Biochemist: What surface does this 67-residue minibinder cover on its target, 1,4-dihydroxy-2-naphthoyl-CoA hydrolase from Pseudomonadota?

The target sequence is: MAFEFPQKVLFKHCDPAGIVFFPRYFEMINDCVEAFFDQGLGVPFHDLHRVSAVPTAQIKTQFPAPSRHGDHLLFQLDITKIGRSSADYSMTARCGNETRLITSATLVHVDANGRPTAWPDQIRNKLQTFRGDTS

The starting binder is: SLFDFDDPEAAISTFLAYFFAYDKGLLTPEERKEFEEAFPKIQEAFRELNRKGKFTIEYVSPEFANQ

Predicted starting complex, target first:
Amino acid sequence: MAFEFPQKVLFKHCDPAGIVFFPRYFEMINDCVEAFFDQGLGVPFHDLHRVSAVPTAQIKTQFPAPSRHGDHLLFQLDITKIGRSSADYSMTARCGNETRLITSATLVHVDANGRPTAWPDQIRNKLQTFRGDTS
Amino acid sequence: SLFDFDDPEAAISTFLAYFFAYDKGLLTPEERKEFEEAFPKIQEAFRELNRKGKFTIEYVSPEFANQ
């Protein structure tokens, strides 16, 4: 099932023309990922970061249409692949029926030394519940 | 000349590569000044490319972007 994250486009997200300044989308994506770990997986970043991290190894994003100040975006995150120490996700942001952002990315679970380390079984099991396609 | 605005896609890629270093205060004073002065041109380049359709941004996220 998809993890959902609502985000209203605020003044701080926008250029003077009232259109989202595109790097602000990456802040929203990161906020969605943090909320996913906290609310979806039950692992808030402030707990996770005591001994580990989940940096983004790569991200690819398309921007099919602009977003404007006051838009209500709904982000949807699906897990598309689960590795030993990594997870791939896809994410879209929609305003009503219009897609504003399409993202795919890879997260890597690393230990305190920045080295890839296996997902704990509990986290791995919870990741499975958010797969958009059970392939 | 941190940015090559004659190649807008390259300019945007360079901007994203430095954006998180900028946010963390890791740029030199000269780099910070040039970076901040580029904001309007970077947004213009993005809007122009995106208006033509199918523009994709792909970059190596700064480490621990989820910190």
């Amino acid at each position: 099932m998809a993890f959902e994250f609502p985000q209203k486009v605020l003044f701080k997200h926008c250029d003077p023309a009232g259109i989202v300044f595109f790097p602000r989308y990456f802040e929203m994506i990161n906020d969605c990922v943090e909320a996913f770990f906290d609310q979806g997986l039950g692992v808030p970043f402030h707990d996770l970061h005591r001994v580990s991290a989940v940096p983004t190894a790569q991200i690819k994003t398309q921007f099919p249409a602009p977003s404007r100040h006051g838009d209500h975006l709904l982000f949807q995150l699906d897990i598309t692949k689960i590795g030993r120490s990594s997870a791939d996700y896809s994410m879209t942001a929609r305003c009503g029926n219009e897609t504003r952002l399409i993202t795919s990315a890879t997260l890597v679970h690393v230990d305190a030394n920045g080295r890839p380390t296996a997902w704990p079984d509990q986290i791995r099991n919870k990741l499975q519940t958010f797969r958009g396609d059970t392939s | 000349s941190l940015f090559d605005f004659d190649d807008p896609e390259a300019a945007i890629s360079t901007f994203l590569a430095y954006f998180f270093a900028y946010d963390k205060g890791l740029l030199t004073p000269e780099e910070r000044k040039e970076f901040e002065e580029a904001f309007p041109k970077i947004q213009e380049a993005f809007r122009e490319l995106n208006r033509k359709g199918k523009f994709t941004i792909e970059y190596v996220s700064p480490e621990f972007a989820n910190q």

Structural biologist: It covers a largely hydrophobic patch around the target's Phe21, Phe22, Pro23 and Phe26, bordered by the acidic Asp15 and Glu27, and a neighboring strand running from Ala57 to Phe63. The binder's two helices lie against the patch, while its strand pairs with the target's. Every structure and binding outcome here is computed rather than measured.

Biochemist: Take the starting binder as the baseline. Would Phe19Val together with Phe46Arg disrupt binding?

Structural biologist: Yes, predicted binding is disrupted. In the baseline, Phe19 on the binder's first helix rests against target Pro23, and Phe46 on the second helix meets target Phe22 and Phe63. The variant has no reliable bound structure. A smaller side chain at 19 or a charge among aromatic rings at 46 could each be responsible, and neither substitution is kept.

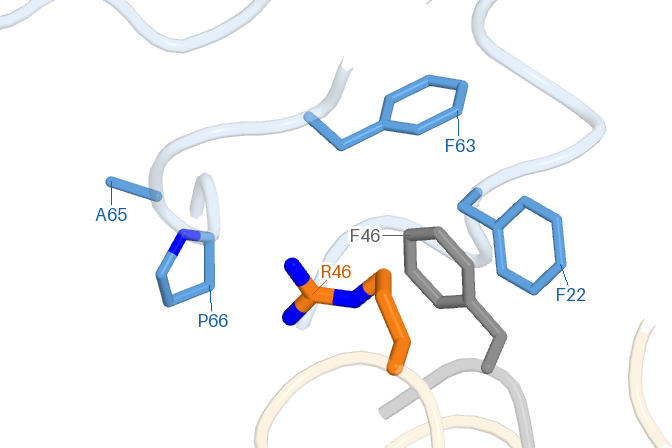
Phe46Arg is shown with the old side chain in gray, the new one in orange, and target Phe22, Phe63, Ala65 and Pro66 in blue. In every panel, a dashed line is a polar contact in that particular model; the discussion ignores those that don't recur across predictions.

Biochemist: If the binder carried Gln43Gly, would binding get stronger?

Structural biologist: No, it is expected to stay about the same. Gln43, on the second helix, hydrogen bonds to target Asp15 and leans on Phe21, whereas glycine only grazes them. Binder Thr56 also loses its hydrogen bond to target Gln62. New packing elsewhere, including binder Phe15 against target Phe22, may compensate. The baseline stands.

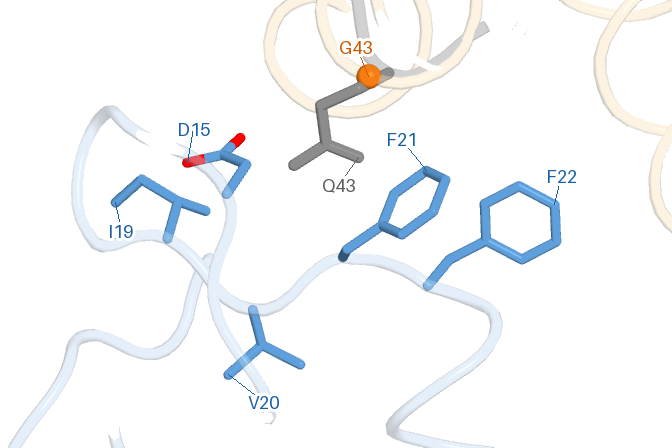
Gln43Gly is shown with target Asp15, Phe21 and their neighbors.

Biochemist: Does Asn66Ala make the binder stick better?

Structural biologist: No, modelled binding stays roughly where it is. Asn66, in the binder's terminal loop, only brushes target His49 and Pro55, so there is probably little to lose. Alanine makes no lasting contact, and binder Tyr59 stops packing against target Ile59 without evident cost. Asparagine stays.

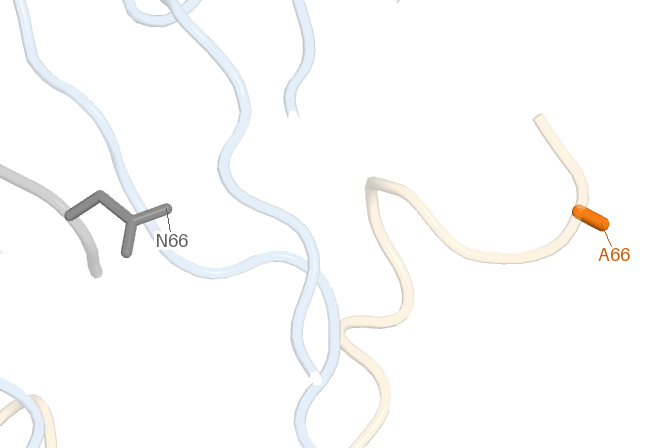
Asn66Ala is shown with the old binder overlaid on the new pose and no target residue close enough to draw.

Biochemist: Should I prioritize Glu63Ser when choosing binders to make?

Structural biologist: There is no particular reason to, as predicted binding is unchanged. Neither side chain engages the target steadily from this loop position, which may explain why removing the charge matters so little. Binder Thr56 loses its packing against target Lys60, and the substitution is not adopted.

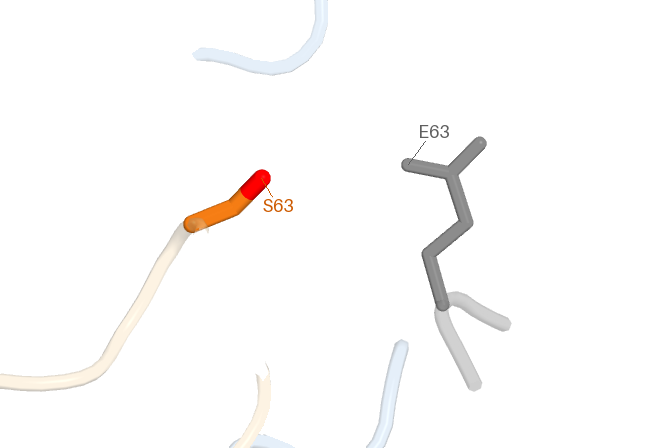
Glu63Ser is shown with the old binder laid onto the new pose, with no target residue in drawing range.

Biochemist: Does Gln43Tyr combined with Ile57Asp do anything to binding?

Structural biologist: Yes, it weakens it in the prediction, leaving no dependable pose. Ile57, on the binder's strand, sits against target Phe22, Phe26 and Phe63 while its backbone pairs with Thr61. Burying aspartate among those rings would probably be costly, since its charge must give up water. But tyrosine also replaces the glutamine that bonds to target Asp15, so the blame cannot be assigned. Both are dropped.

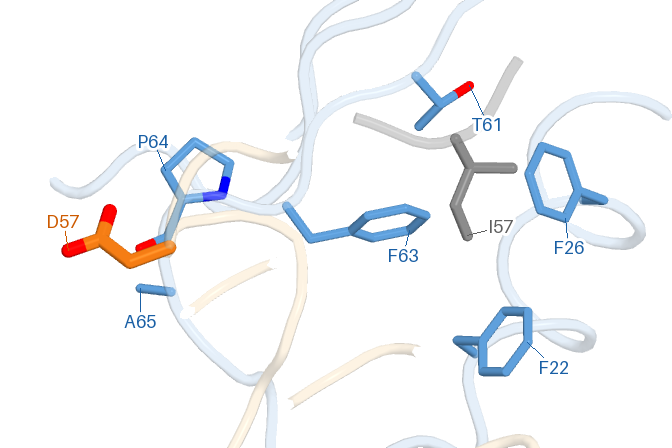
Ile57Asp is shown with the variant laid onto the earlier pose, near target Phe22, Phe26, Thr61 and Phe63.

Biochemist: Would Phe46Gln disrupt binding?

Structural biologist: No, it enhances predicted binding and becomes the baseline. Phenylalanine offers nonpolar contact with target Phe22 and Phe63. Glutamine lies against Phe21 and Phe22 and hydrogen bonds to the target backbone at Val20 and Phe22. Its amide seems to satisfy polar groups within an otherwise greasy patch. Elsewhere, binder Lys54 gains contact with target Pro64 and the helices add packing, although binder Gln43 and Thr56 lose their hydrogen bonds.

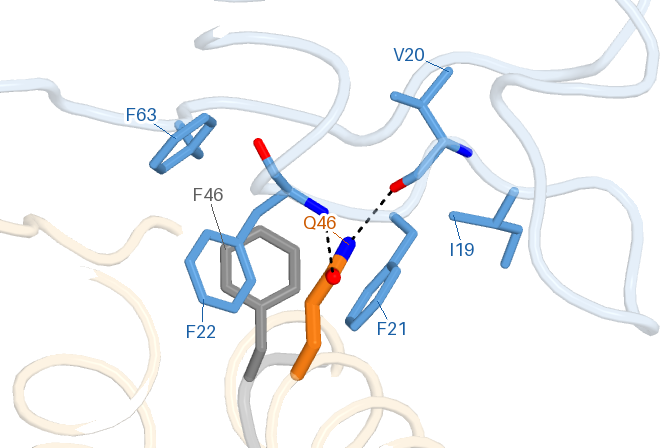
Phe46Gln is shown with target Val20, Phe21, Phe22 and Phe63.

Biochemist: If this baseline carried Asp23Ala and Gln46Phe, would binding get stronger?

Structural biologist: No, it is predicted to weaken instead. Alanine removes a negative charge on the first helix near target Glu27, which ought to ease repulsion, but makes no steady contact. Phenylalanine regains target Phe63 while giving up the backbone hydrogen bonds, and binder Lys54 leaves target Pro64. Given the previous variant, the reversal at 46 is the likelier cause. Neither is kept.

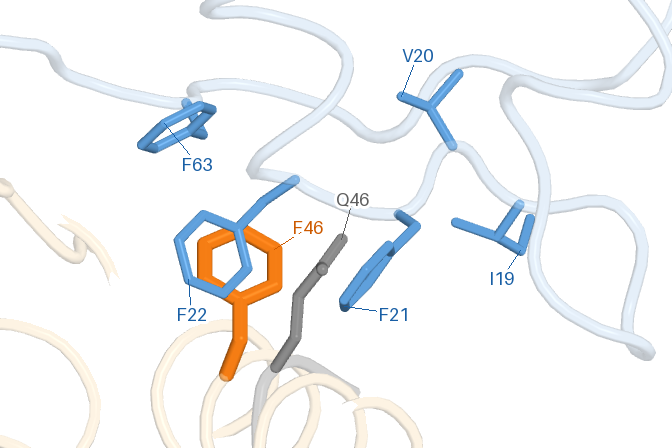
Gln46Phe is shown beside target Val20, Phe21, Phe22 and Phe63.

Biochemist: Does Val60Ala make it hold the target better?

Structural biologist: No, computed binding is about level. At this strand position, valine and alanine both only skim target Ala57 and Gln58, suggesting that the side chain contributes little. The binder's tail picks up contacts with target Val108 and Val110, but the baseline keeps valine.

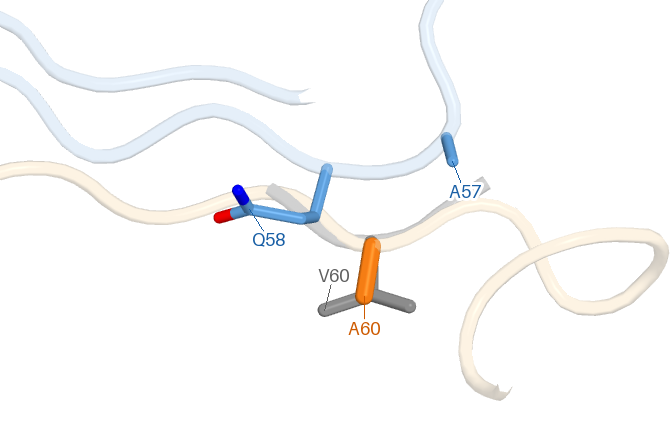
Val60Ala is shown with target Ala57 and Gln58.

Biochemist: Should Lys54Leu be a priority?

Structural biologist: No, deprioritize it, because predicted binding falls. Lys54, in the loop before the binder's strand, rests on target Pro64, and leucine loses that contact. Lysine's long, flexible hydrocarbon stem may reach a surface that the shorter, branched leucine cannot. Lysine stays.

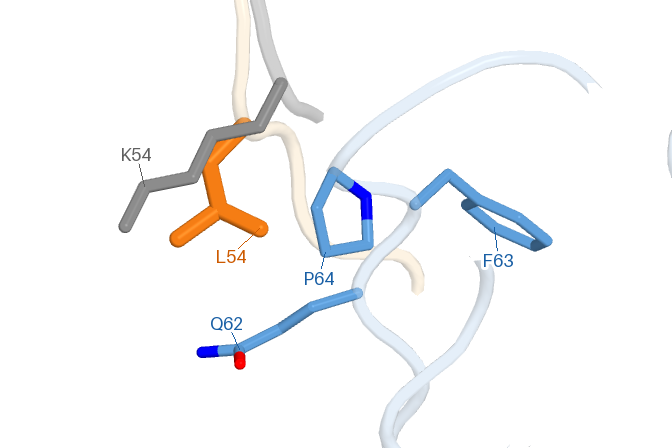
Lys54Leu is shown with target Gln62, Phe63 and Pro64.

Biochemist: Does Ile42Arg affect binding at all?

Structural biologist: Yes, it greatly weakens modelled binding. Ile42, on the second helix, nestles against target Phe21 and Phe22. The arginine variant cannot be placed with confidence, so I can only infer that a long, charged side chain fits poorly against those rings. It is set aside.

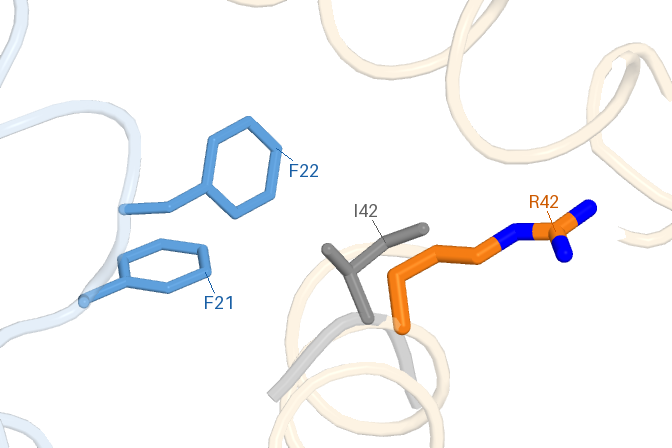
Ile42Arg is shown with the variant overlaid on the earlier pose, beside target Phe21 and Phe22.

Biochemist: Would Phe55Val disrupt binding?

Structural biologist: Yes, severely, according to the prediction. Binder Phe55 both packs against target Phe63 and pairs with its backbone. Valine generally suits strands and retains the backbone groups, yet no reliable complex emerges. That suggests the large ring helps hold this end of the strand in place, and Phe55 stays.

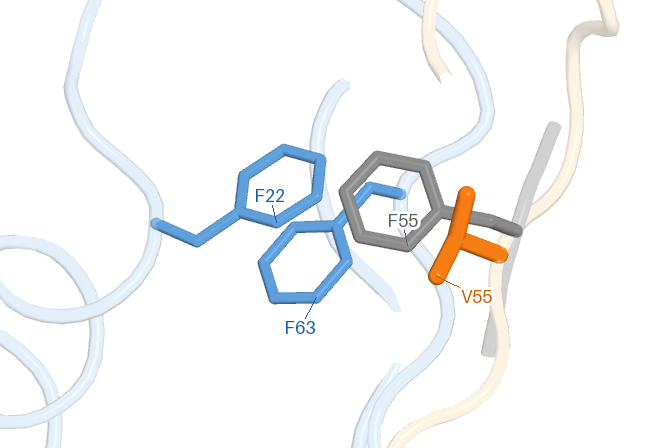
Phe55Val is shown with target Phe22 and Phe63.

Biochemist: With Phe64Leu, would binding get stronger?

Structural biologist: No, it is expected to remain much the same. In the binder's terminal loop, Phe64 touches target Ala57 and Val108, while leucine settles against Pro55 and Ala57. This nonpolar surface apparently accepts either shape. The baseline retains phenylalanine.

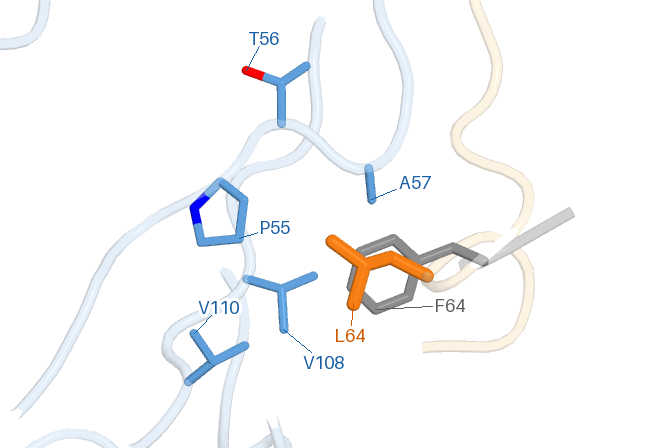
Phe64Leu is shown near target Pro55, Ala57, Val108 and Val110.

Biochemist: Does Gln46Met make the binder stick better?

Structural biologist: No, it makes predicted binding far worse, with no trustworthy pose. Methionine is close to glutamine in size but lacks the amide that bonds to the backbone of target Val20 and Phe22. It also lacks the broad ring with which phenylalanine may partly compensate. Glutamine stays.

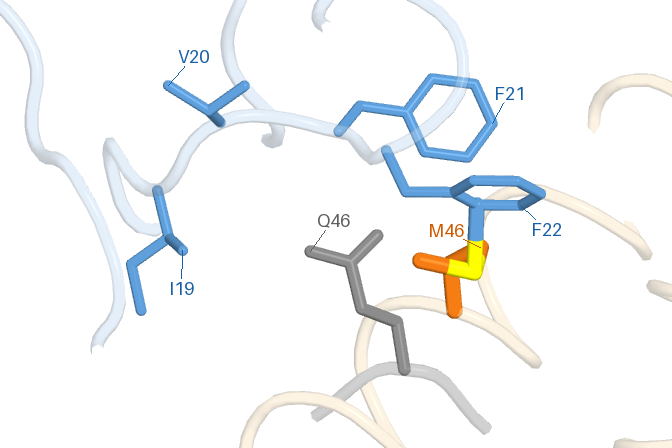
Gln46Met is shown with target Ile19, Val20, Phe21 and Phe22.

Biochemist: Should I prioritize the variant with Ile42Tyr and Phe64Met?

Structural biologist: No, leave it out, as computed binding falls steeply. The substitutions replace side chains touching target Phe21 and Phe22, and Ala57 and Val108, respectively, and the new arrangement is uncertain. Since position 64 tolerates leucine and 42 rejects arginine, I suspect the bulky tyrosine, though this pair cannot establish that.

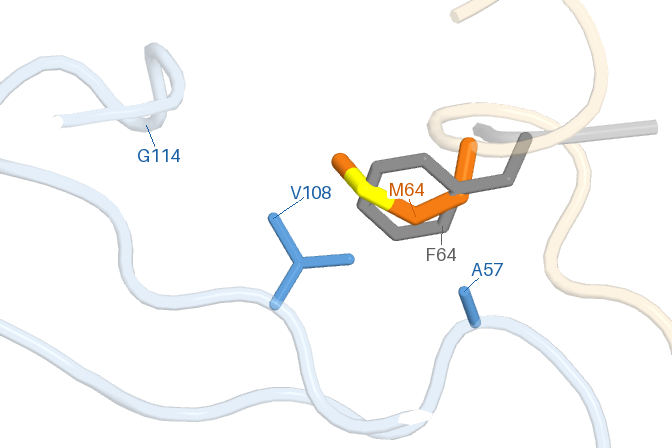
Phe64Met is shown with target Ala57, Val108 and Gly114.

Biochemist: Does Gln46Ala do anything to binding?

Structural biologist: Yes, it weakens predicted binding sharply, and no convincing bound structure remains. A methyl group can neither hydrogen bond to the backbone of target Val20 and Phe22 nor fill space as phenylalanine does. Lacking both probably explains the drop. The baseline is unchanged.

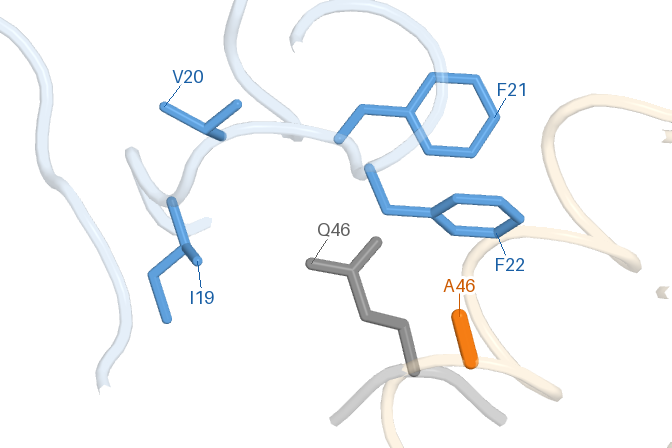
Gln46Ala is shown beside target Ile19, Val20, Phe21 and Phe22.

Biochemist: Would Ile57Val disrupt binding?

Structural biologist: No, it enhances modelled binding and joins Gln46 in the baseline. Like isoleucine, valine contacts target Phe22 and Phe63 and pairs with the backbone of Thr61. It is a little smaller but still hydrophobic and well suited to a strand. The unchanged contacts do not explain the gain.

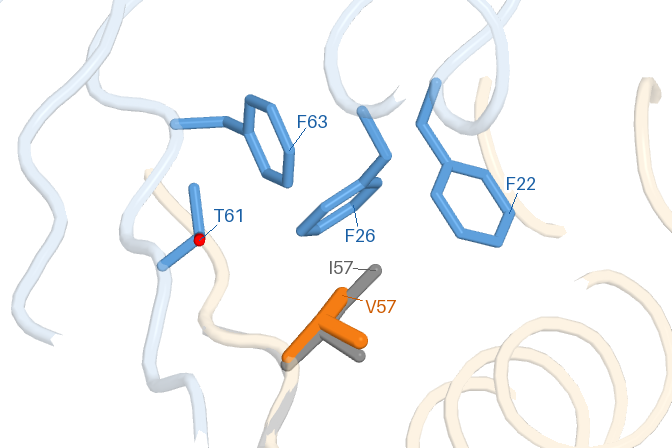
Ile57Val is shown with target Phe22, Phe26, Thr61 and Phe63.

Biochemist: If the binder carried Asp23Lys, would binding get stronger?

Structural biologist: Yes, it is predicted to get much stronger. Asp23, on the first helix, has no steady partner in the baseline, whereas lysine forms a salt bridge with target Glu27. Reversing the charge and lengthening the side chain plausibly turns an acidic neighbor into an anchor. Lys23 is carried forward.

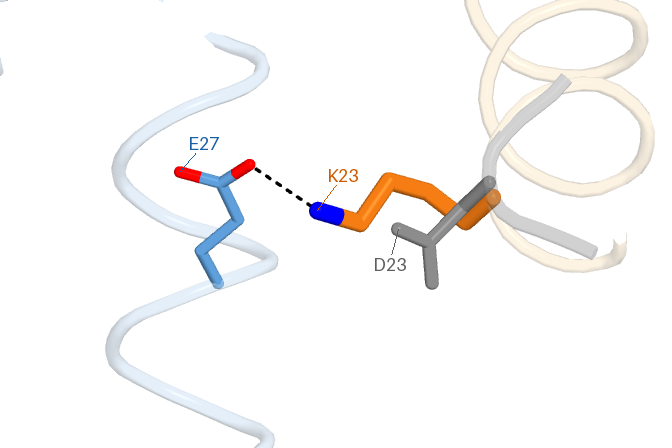
Asp23Lys is shown with target Glu27.

Biochemist: Do Phe15Tyr and Phe39Glu together make it stick better?

Structural biologist: Yes, they improve predicted binding, and both enter the baseline. On the first helix, Tyr15 covers target Phe21, Phe22 and Pro23 just as phenylalanine does. On the second, Glu39 keeps the contact with target Phe21. Both positions become more polar with the same partners, so the contacts reveal neither the reason nor which substitution helps.

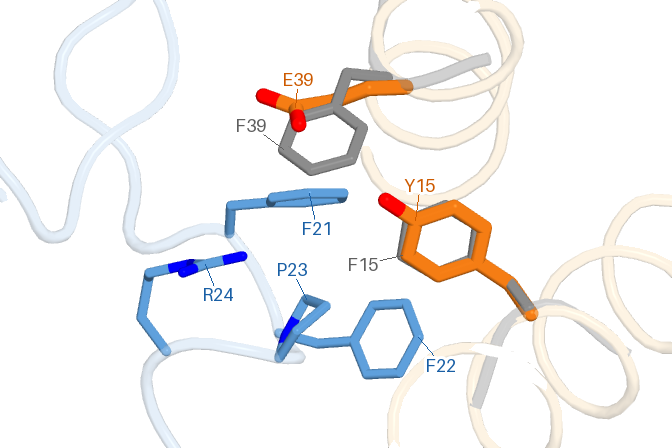
Phe15Tyr and Phe39Glu are shown with target Phe21, Phe22, Pro23 and Arg24.

Biochemist: Should I prioritize Phe19Ile with Glu39Asp?

Structural biologist: No, deprioritize it, because expected binding falls a long way. Binder Phe19 spans target Pro23 and Glu27, while isoleucine reaches only Pro23, and the shorter Asp39 hardly meets target Phe21. The binder also loses the Lys23 salt bridge, Tyr15's contact with target Phe21 and Phe20's with target Phe26, although Ile42 gains target Phe22. Shortening these side chains may unsettle the helices' fit, but their effects cannot be separated. Neither is kept.

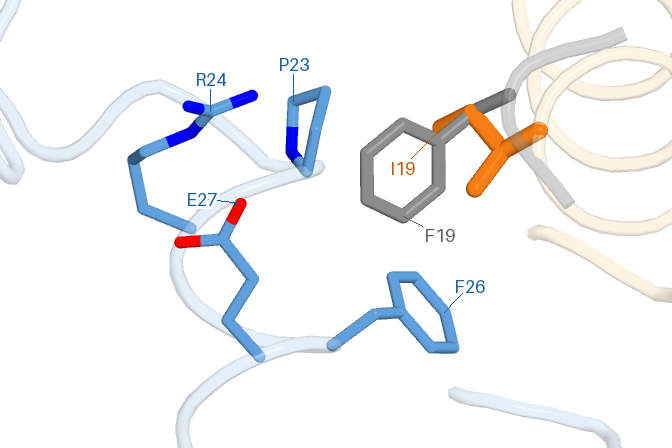
Phe19Ile is shown with target Pro23, Arg24, Phe26 and Glu27.

Biochemist: Which variant ranks best overall?

Structural biologist: The one combining Phe15Tyr, Asp23Lys, Phe39Glu, Phe46Gln and Ile57Val. It has a confidently modelled interface and is predicted to bind far better than the start.

Its sequence is: SLFDFDDPEAAISTYLAYFFAYKKGLLTPEERKEFEEAEPKIQEAQRELNRKGKFTVEYVSPEFANQ

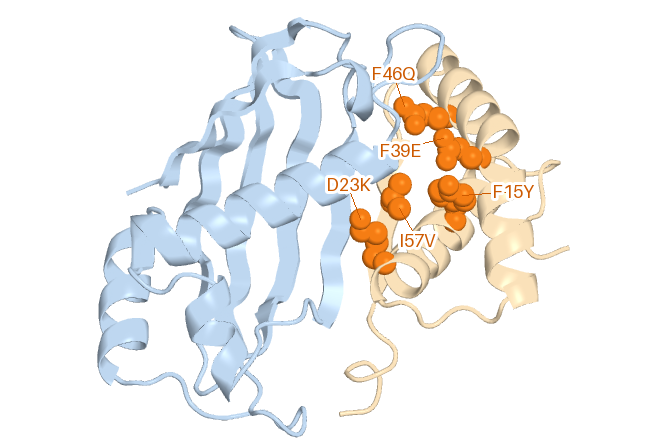
The whole final complex is shown with the target in pale blue, the binder in pale orange and the side chains that differ from the start as orange spheres.

Biochemist: So what does this target want from a binder?

Structural biologist: The predictions favor a hydrophobic center with precisely placed polar groups. Binder Ile12, Tyr15, Leu16, Phe19, Phe20 and Ile42 cover the target's aromatic patch, while Gln46 reaches its backbone. Tyr15 is favored as a pair with Glu39. At the edges, positive side chains meet the target's acids, Lys23 with Glu27 and Arg47 with Asp15, and Lys54 rests on target Pro64. The binder's strand pairs with the target's, preferably with a large ring at 55 and a compact hydrophobic valine at 57.

They disfavor arginine at 42, methionine or alanine at 46, leucine at 54 and valine at 55. Paired substitutions also caution, less directly, against tyrosine at 42, charge at 46 or 57, and shorter side chains at 19 and 39. Binder positions 43, 60, 63, 64 and 66 look more forgiving, since each accepts a substitution with little change in predicted binding.